Editing a nanobody against an Lrp/AsnC ligand binding domain protein

The target was an Lrp/AsnC ligand binding domain-containing protein from Aestuariivita, and the sequence used may be just one domain of it. The site spanned parts of its helices, strands and loops, mixing hydrophobic side chains with several acidic ones.

Target sequence: MTTCVFIQIRCKPGTTYKVAEDIALREIHSELYSTSGEYDLLMKLYIPEDQDVGKFINDELLGIPGIERSLTTITFKVF

Starting nanobody: EVQLVESGGGLVQAGGSLRLSCVASGILVENIALAWYRQPPGNERDWVATINRVKTRYADSVKGRFTVSRDNAKNTLYLQMNSLEPEDTATYYCWDFRNPIWGQGTLVTVSS

Predicted structure:
């Protein structure tokens, strides 16, 4: 079983496309979008059900300059 | 259609080595992030390692003993397992983050 996770990422001013580029090189996402509003990027990915989602995301994004904060939304069911 | 097929498992004595293979079709291993997971008998799957174009990461329990590599010509992901311990006994699976479907895996049994 897999968990679908959405992550909204707030970037330092002027860094959004560079942050997106760095995320894309990790290749762990299924979709990555720029967005309007409080956050700058929206990432969708699949994680195996048993994995610690917070640790996985933190470890994968570690070292990407420009990320100010992130908000992770864990989903439970697809309709 | 994307498929990942694991092989190379078997019975090995503690302290031994084994190399697992994950042959991909429908995608190129050089273009994707891939991971190894393992499921000990009667337990949930545990993360083992992840490789992408930026870095390779390992679970603390296998760091220094296991190595992931790619062979782009054979479209294959490898897991070299050294200094095997009985606790490494599990069914091993490769994982494609973009096509999150589990295969049948390959069983590794480490005897003491």
């Amino acid at each position: 079983m897999t968990t679908c996770v959405f992550i909204q990422i707030r970037c330092k001013p002027g860094t959004t496309y560079k942050v997106a580029e760095d995320i894309a090189l990790r290749e762990i996402h299924s979709e990555l979008y720029s967005t309007s509003g409080e956050y700058d990027l929206l990432m969708k990915l699949y994680i195996p059900e048993d994995q610690d989602v917070g640790k996985f995301i933190n470890d994968e994004l570690l070292g990407i300059p420009g990320i100010e904060r992130s908000l992770t939304t864990i989903t439970f069911k697809v309709f | 259609e994307v498929q990942l097929v694991e092989s190379g498992g078997g019975l090995v004595q503690a302290g031994g080595s084994l190399r697992l293979s994950c042959v991909a079709s429908g995608i190129l291993v050089e273009n994707i992030a891939l991971a190894w997971y393992r499921q000990p008998p009667g337990n949930e799957r545990d993360w083992v390692a992840t490789i992408n174009r930026v870095k390779t990461r390992y679970a603390d329990s296998v760091k220094g003993r296991f190595t992931v590599s790619r062979d782009n010509a054979k479209n294959t992901l490898y897991l070299q397992m050294n200094s095997l311990e009985p606790e490494d006994t599990a069914t091993y699976y490769c994982w494609d983050f973009r096509n999150p479907i589990w295969g049948q895996g390959t069983l590794v049994t480490v005897s003491s």

All structures and binding effects described here were predicted by a model, and none was measured in an experiment. Residues are numbered sequentially along each chain, not by an antibody scheme. Every edit was made to the binder, in its recognition loops CDR1, CDR2 and CDR3, and each design was built from the running best and compared with it.

1. The first design put aspartate in place of Arg98, a CDR3 residue that hydrogen-bonded to the backbone of the target's His29. The edit was expected to hurt and was dropped. The model could not place this binder reliably, so there were no contacts to explain the result, although a negative charge may have been unwelcome at an acidic site.

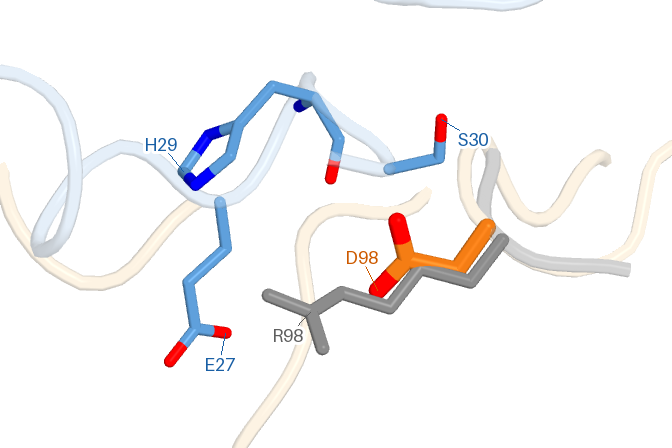
Aspartate (orange) in place of the binder's Arg98 (gray), with target residues Glu27, His29 and Ser30 in blue. Only one of the repeated predictions is pictured each time, with dashes for its possible hydrogen bonds; the discussion ignores those that don't recur across predictions.

2. Glycine went in place of Pro100, which rested against the target's Thr2 and Tyr46. This design was superior by the score and became the running best. The backbone of Gly100 hydrogen-bonded to target Thr2, and the backbones of binder Arg45 and Arg98 gained bonds to target Gln51 and Ser30, respectively. Binder Tyr37 lost its bond to that glutamine, and binder Trp47 stopped packing against it. Removing the rigid proline ring probably let CDR3 settle more comfortably.

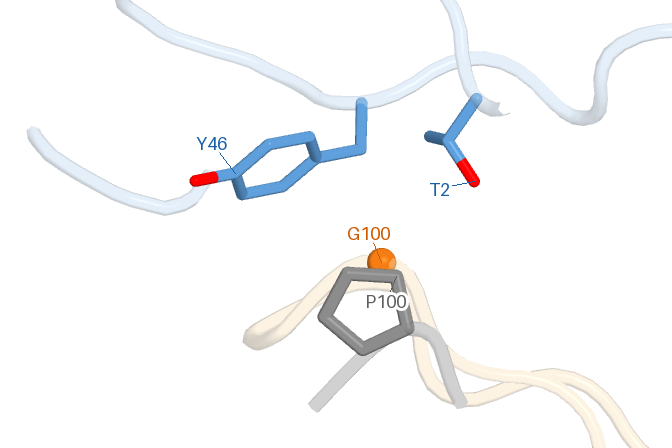
Glycine in place of Pro100, beside the target's Thr2 and Tyr46.

3. Next came tyrosine in place of Arg57 and phenylalanine in place of Trp95. The CDR2 arginine touched target Asp59 and formed a salt bridge with Glu60, while the CDR3 tryptophan covered target Thr2, Tyr46, Ile47 and Pro48. The pair was inferior by the score and was not kept. Tyr57 packed against target Phe56 and Glu60, with a hydrogen bond replacing the salt bridge, and Phe95 reached only target Thr2 and Pro48. Either the lost charge or the smaller ring could have been responsible.

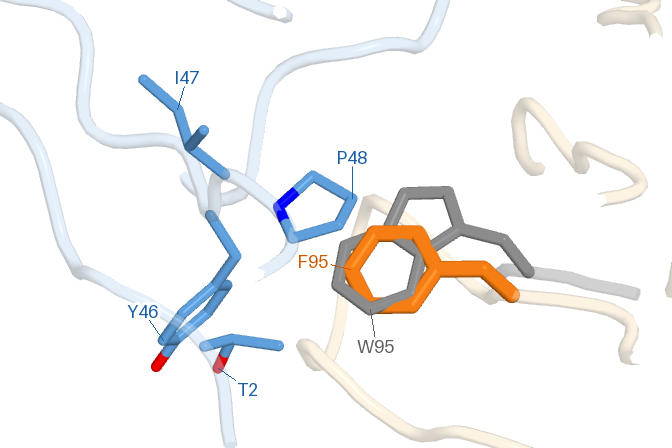
Phenylalanine in place of Trp95, with target Thr2, Tyr46, Ile47 and Pro48.

4. This design combined glycine in place of Lys55 with aspartate in place of Phe97. The CDR2 lysine sat near the target's similarly charged Arg26, and the CDR3 phenylalanine lay against target Ile28 and Phe56. Together the edits were expected to hurt badly, and both were discarded. No trustworthy complex emerged. Pushing a carboxylate against hydrophobic side chains was a plausible cause, but this design did not separate the edits.

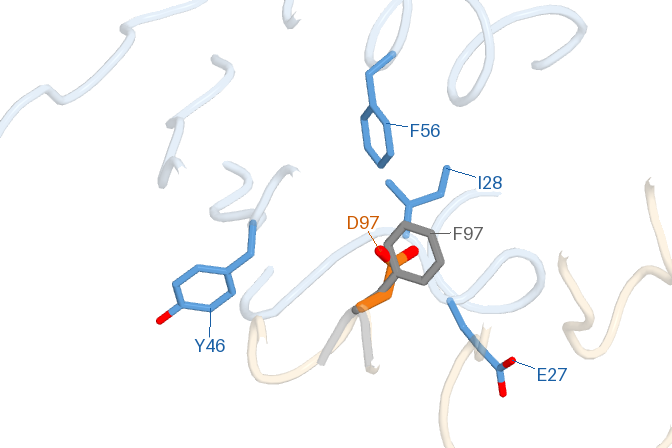
Aspartate in place of Phe97, with target Glu27, Ile28, Tyr46 and Phe56.

5. In CDR1, isoleucine was tried in place of Ala33, which touched target Glu27 and Ile28 and shared a backbone-to-backbone hydrogen bond with that glutamate. By the score the design was inferior, so alanine stayed. Ile33 still touched target Glu27 but had lost the bond and the Ile28 contact. Its bulky, branched side chain may have held the backbones apart.

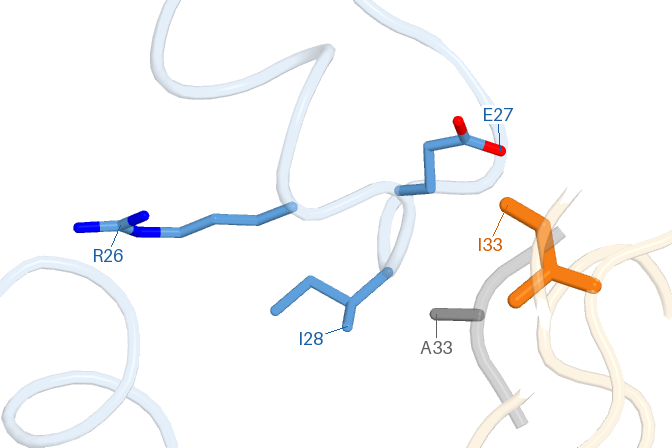
Isoleucine in place of Ala33, near target Arg26, Glu27 and Ile28.

6. Glutamine in place of Asn52 was paired with methionine in place of Gly100. The CDR2 asparagine leaned on target Arg26 and hydrogen-bonded to its backbone, while the glycine's backbone bonded to target Thr2. The result was far inferior by the score and was set aside. The model found no dependable binding arrangement. A longer amide might have overshot its partner, or methionine might have crowded CDR3, but neither idea could be checked.

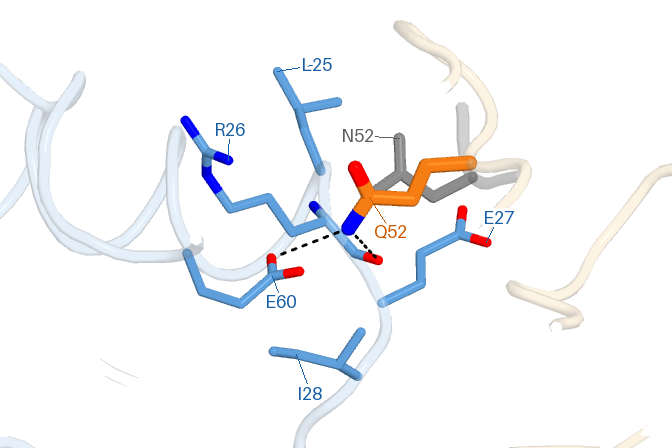
Glutamine in place of Asn52, with target Leu25 through Ile28 and Glu60.

7. The edits here were isoleucine in place of Arg53 and tyrosine in place of Phe97. From CDR2, the arginine touched target Leu25, formed a salt bridge with Glu27 and bonded to the backbone of Ala24. The phenylalanine contacted target Ile28 and Phe56. This combination was expected to hurt and was rejected. Both new side chains kept the old packing, but the arginine's polar contacts disappeared, as did the bond from binder Arg98 to target Ser30. Those losses seemed the likelier cause, though neither edit was isolated.

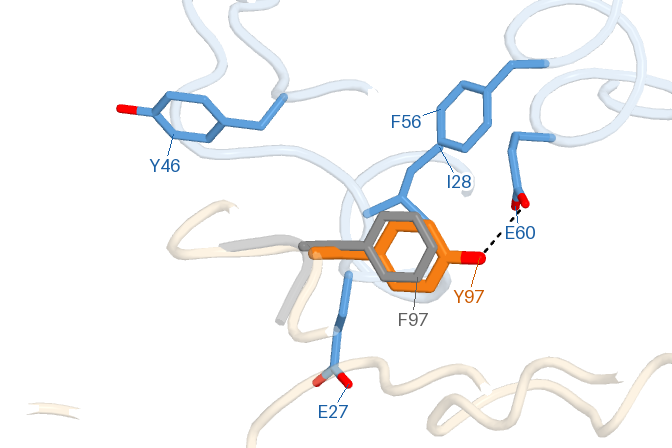
Tyrosine in place of Phe97, with target Glu27, Ile28, Tyr46, Phe56 and Glu60.

8. Leucine in place of Phe97 changed the side chain lying on target Ile28 and Phe56. It proved inferior by the score, and phenylalanine remained. Leu97 only grazed target Glu27, Ile28 and Tyr46, and binder Ala33 also lost its packing against that isoleucine. Hydrophobic character alone was apparently insufficient without the reach and flat face of a ring.

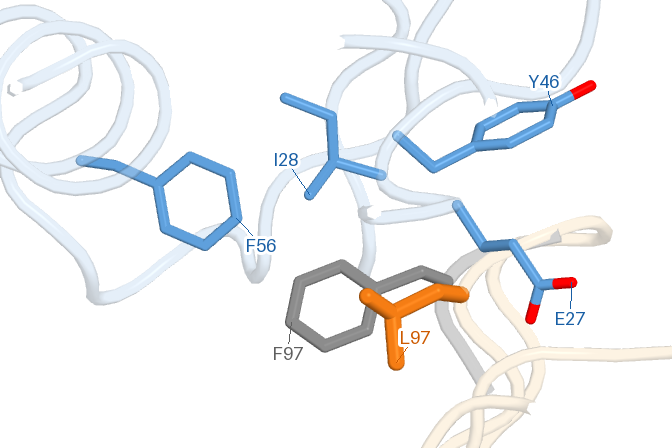
Leucine in place of Phe97, among target Glu27, Ile28, Tyr46 and Phe56.

9. Glycine in place of Ala33 came with tyrosine in place of Phe97. The alanine touched target Glu27 and Ile28 and bonded to the glutamate's backbone, while the phenylalanine met target Ile28 and Phe56. The edits were expected to help, and both entered the running best. Gly33 preserved the backbone bond, and Tyr97 kept the ring's packing while also touching and hydrogen-bonding to target Glu60. Binder Arg53 gained a backbone bond to target Glu27. The added hydroxyl and a closer fit around glycine may both have contributed.

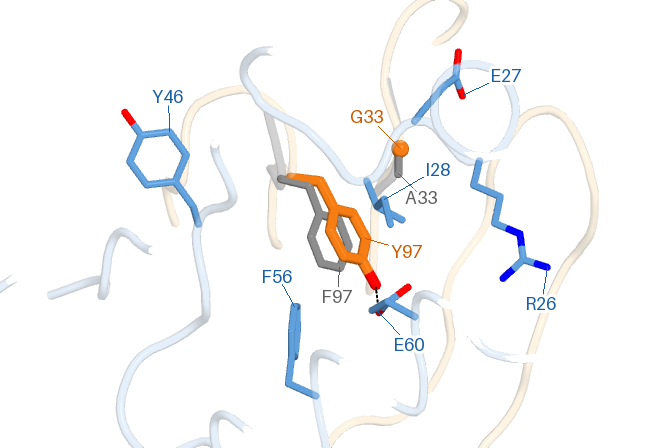
Tyrosine in place of Phe97 and glycine in place of Ala33, with target residues including Glu27, Ile28, Phe56 and Glu60.

10. Serine went in place of Asn31, a CDR1 residue that only brushed target Glu27. The design was about level by the score, leaving the running best unchanged. Ser31 made the same glancing contact, which suggested that neither small polar side chain contributed much.

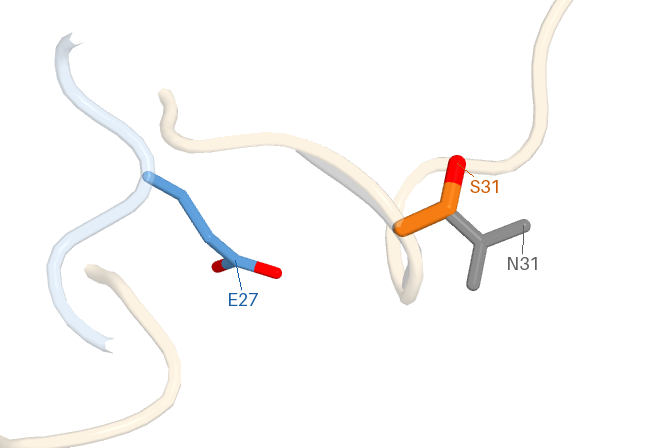
Serine in place of Asn31, beside target Glu27.

11. Phenylalanine was now tried alone in place of Trp95, which spanned target Thr2, Tyr46, Ile47 and Pro48. The edit was expected to hurt and was not carried forward. Phe95 missed target Ile47, binder Tyr97 lost its hold on target Glu60, and binder Arg45 lost its bond to target Gln51. New contacts appeared elsewhere, including a potentially repulsive approach of binder Glu44 to target Asp50. The larger tryptophan ring probably helped set the position of the whole binder.

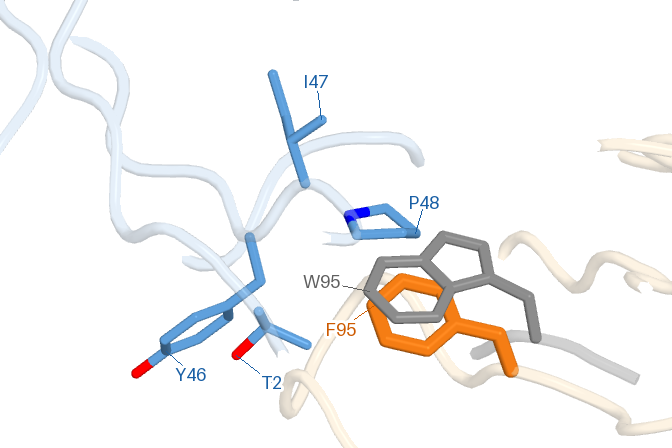
Phenylalanine in place of Trp95, shown with the target's Thr2, Tyr46, Ile47 and Pro48.

12. Neighbours in CDR2 changed together, with valine in place of Arg53 and isoleucine in place of Val54. The arginine engaged target Ala24, Leu25 and Glu27, and the original valine sat against target Leu25 and Arg26. Inferior by the score, this design was dropped. Packing survived at both positions, as did the backbone bond to target Glu27, but the salt bridge and the bond to target Ala24 were gone. Hydrophobic contact seemed a poor substitute for arginine's charged tip, though Ile54 may have shared the blame.

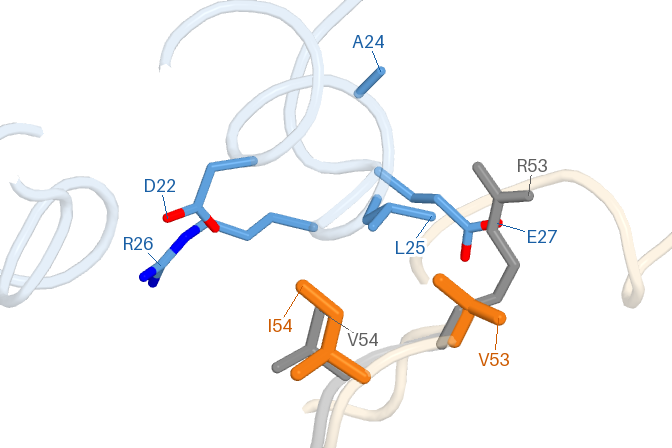
Valine in place of Arg53 and isoleucine in place of Val54, with target Asp22 and Ala24 through Glu27.

13. Glycine in place of Arg53 was combined with alanine in place of Gly100. The arginine's contacts included the salt bridge to target Glu27, and the original glycine bonded to target Thr2. The pair was expected to hurt greatly, and neither was kept. Gly53 made only backbone bonds, to target Leu25 and Glu27, while Ala100 touched target Tyr46 and lost the Thr2 bond. Some hydrogen bonds formed elsewhere, but others broke, including that from binder Tyr97 to target Glu60. Both the missing charge and a less flexible CDR3 were plausible causes.

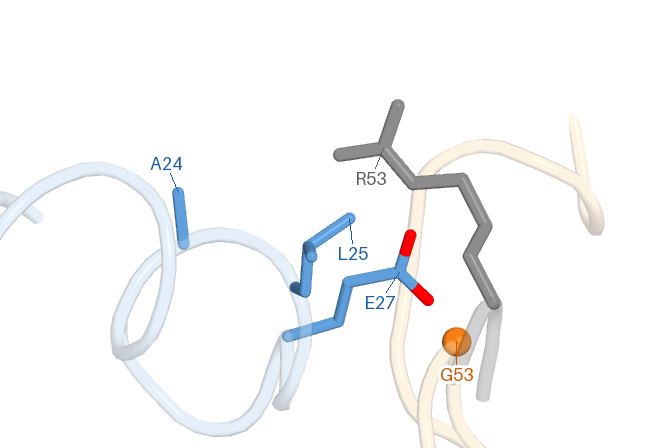
Glycine in place of Arg53, near target Ala24, Leu25 and Glu27.

14. Aspartate returned in place of Arg98, which by now lay against target Ser30 and bonded to it through the backbone. The design was inferior by the score, and arginine stayed. Asp98 kept the bond but lost the packing, and the backbone bonds from binder Arg45 to target Gln51 and binder Gly100 to target Thr2 vanished. As in the first design, a short acidic side chain seemed ill suited to this position.

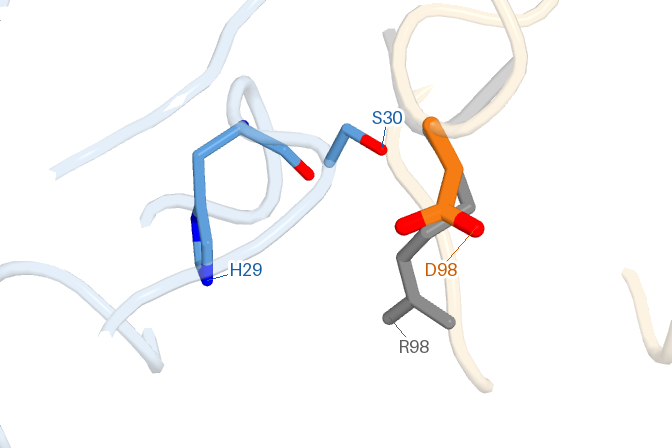
Aspartate in place of Arg98, with target His29 and Ser30.

15. Glycine was tried alone in place of Lys55, which at this stage had no consistent contact with the target. The edit was expected to help and joined the running best. Gly55 made no consistent contact either, but binder Arg53 and Val54 both gained bonds from their backbones to that of target Leu25. Glycine probably let CDR2 adopt a better-matched shape. This also pointed to Asp97 as the problem in design 4, although the surrounding sequence had since changed.

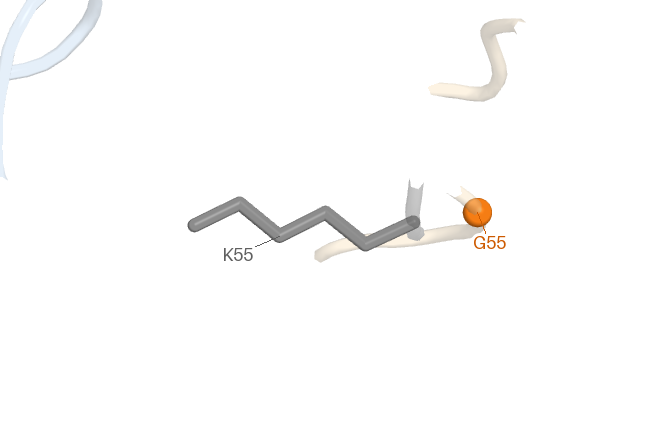
Glycine in place of Lys55, with no target residue near enough to be drawn.

16. Threonine in place of Ile32 accompanied tryptophan in place of Tyr97. The CDR1 isoleucine skimmed target Glu27, while the tyrosine lay on target Ile28 and Phe56 and bonded to Glu60. By the score this design was far inferior, and it was discarded. Thr32 remained a marginal contact. Trp97 kept the hydrophobic packing and reached target Pro48, but lost Glu60. The missing hydroxyl and added bulk were the more visible suspects, although threonine could have disturbed CDR1.

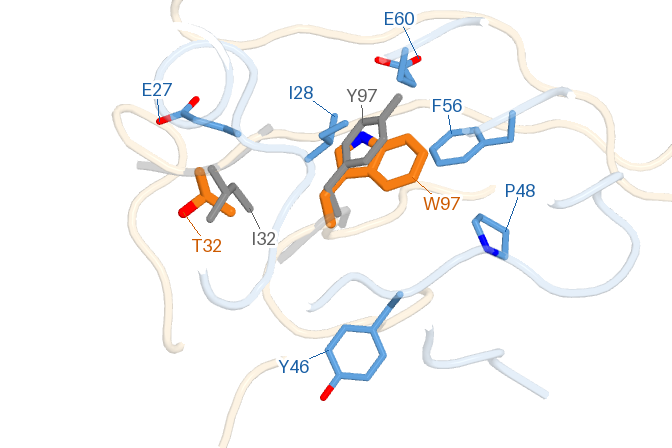
Tryptophan in place of Tyr97 and threonine in place of Ile32, with target residues including Glu27, Ile28, Pro48, Phe56 and Glu60.

17. Proline went back in place of Gly100, which now made only light contact with target Thr2 and Tyr46. The reversal was expected to hurt severely, so glycine was retained. Pro100 packed against both target residues, yet binder Arg98 lost its backbone bond to target Ser30. Together with design 2, this suggested that the shape of the loop mattered more than extra packing here.

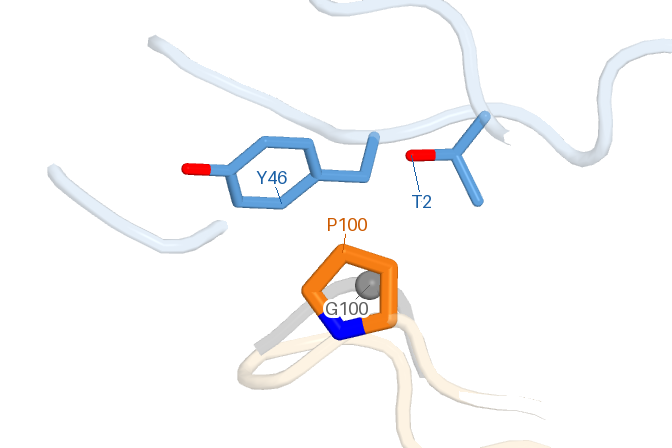
Proline in place of Gly100, beside target Thr2 and Tyr46.

18. Within CDR3, glycine went in place of Trp95 and serine in place of Arg98. The tryptophan covered target Thr2 and Tyr46 through Pro48, and the arginine engaged target Ser30. The design came out far inferior by the score and was rejected. Its placement was too uncertain for contacts to be read. Removing the broad ring was probably costly, given design 11, but serine's share remained unknown.

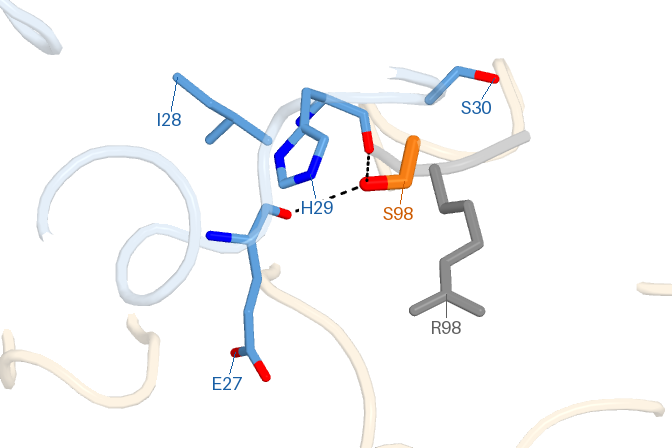
Serine in place of Arg98, with target Glu27, Ile28, His29 and Ser30.

19. Arginine was put in place of Tyr97, which packed against target Ile28, Phe56 and Glu60 and hydrogen-bonded to the glutamate. This edit was expected to hurt a great deal, and tyrosine stayed. Arg97 formed a salt bridge with target Glu60, and binder Gly33 gained a backbone bond to target Glu27, but the ring's packing was lost. Pairing charges apparently could not make up for uncovering the hydrophobic patch.

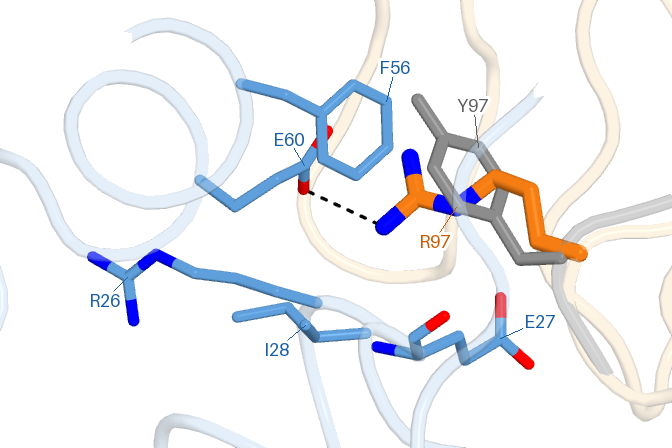
Arginine in place of Tyr97, with target Arg26, Glu27, Ile28, Phe56 and Glu60.

The overall best was design 15, which carried glycine in place of Ala33, Lys55 and Pro100, and tyrosine in place of Phe97. It was far superior to the starting nanobody by the score, and its interface was predicted with confidence.

Final nanobody: EVQLVESGGGLVQAGGSLRLSCVASGILVENIGLAWYRQPPGNERDWVATINRVGTRYADSVKGRFTVSRDNAKNTLYLQMNSLEPEDTATYYCWDYRNGIWGQGTLVTVSS

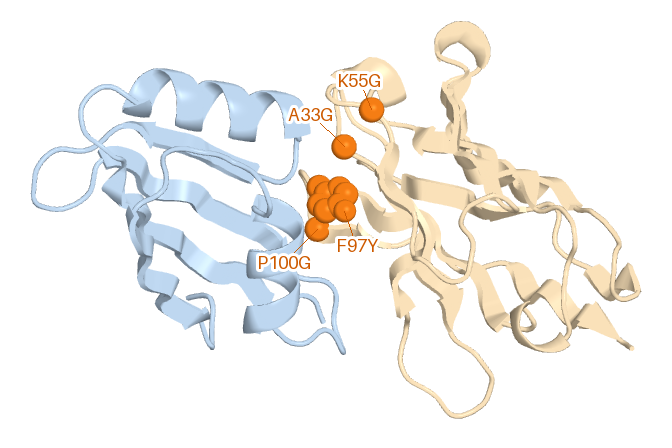
The whole final complex, with the target in pale blue, the binder in pale orange and the side chains that differ from the start as orange spheres.

Against this target, the predictions favored aromatic anchors in the binder's CDR3. Position 95 did best with tryptophan, spread across target Thr2, Tyr46, Ile47 and Pro48. At position 97 the preferred residue, alongside binder Gly33, was tyrosine, whose ring covered target Ile28 and Phe56 while its hydroxyl reached Glu60.

Around these anchors, the favored design kept binder Arg53 and Arg57 paired with target Glu27 and Glu60, respectively, although those arginines were only ever changed alongside other edits. Binder Arg98 met target Ser30, and binder Asn52 and Val54 followed the target from Leu25 to Glu27. The binder's unedited framework residues Tyr37, Glu44, Arg45 and Trp102 met the target loop containing Pro48, Asp50 and Gln51.

The predictions also favored glycine at binder positions 55 and 100, probably because it let nearby residues form backbone hydrogen bonds. They argued against bulk at 33, a smaller side chain at 95, a nonaromatic one at 97, aspartate at 98 and proline at 100. On the weaker evidence of paired edits, they also discouraged tryptophan at 97 and giving up the CDR2 arginines.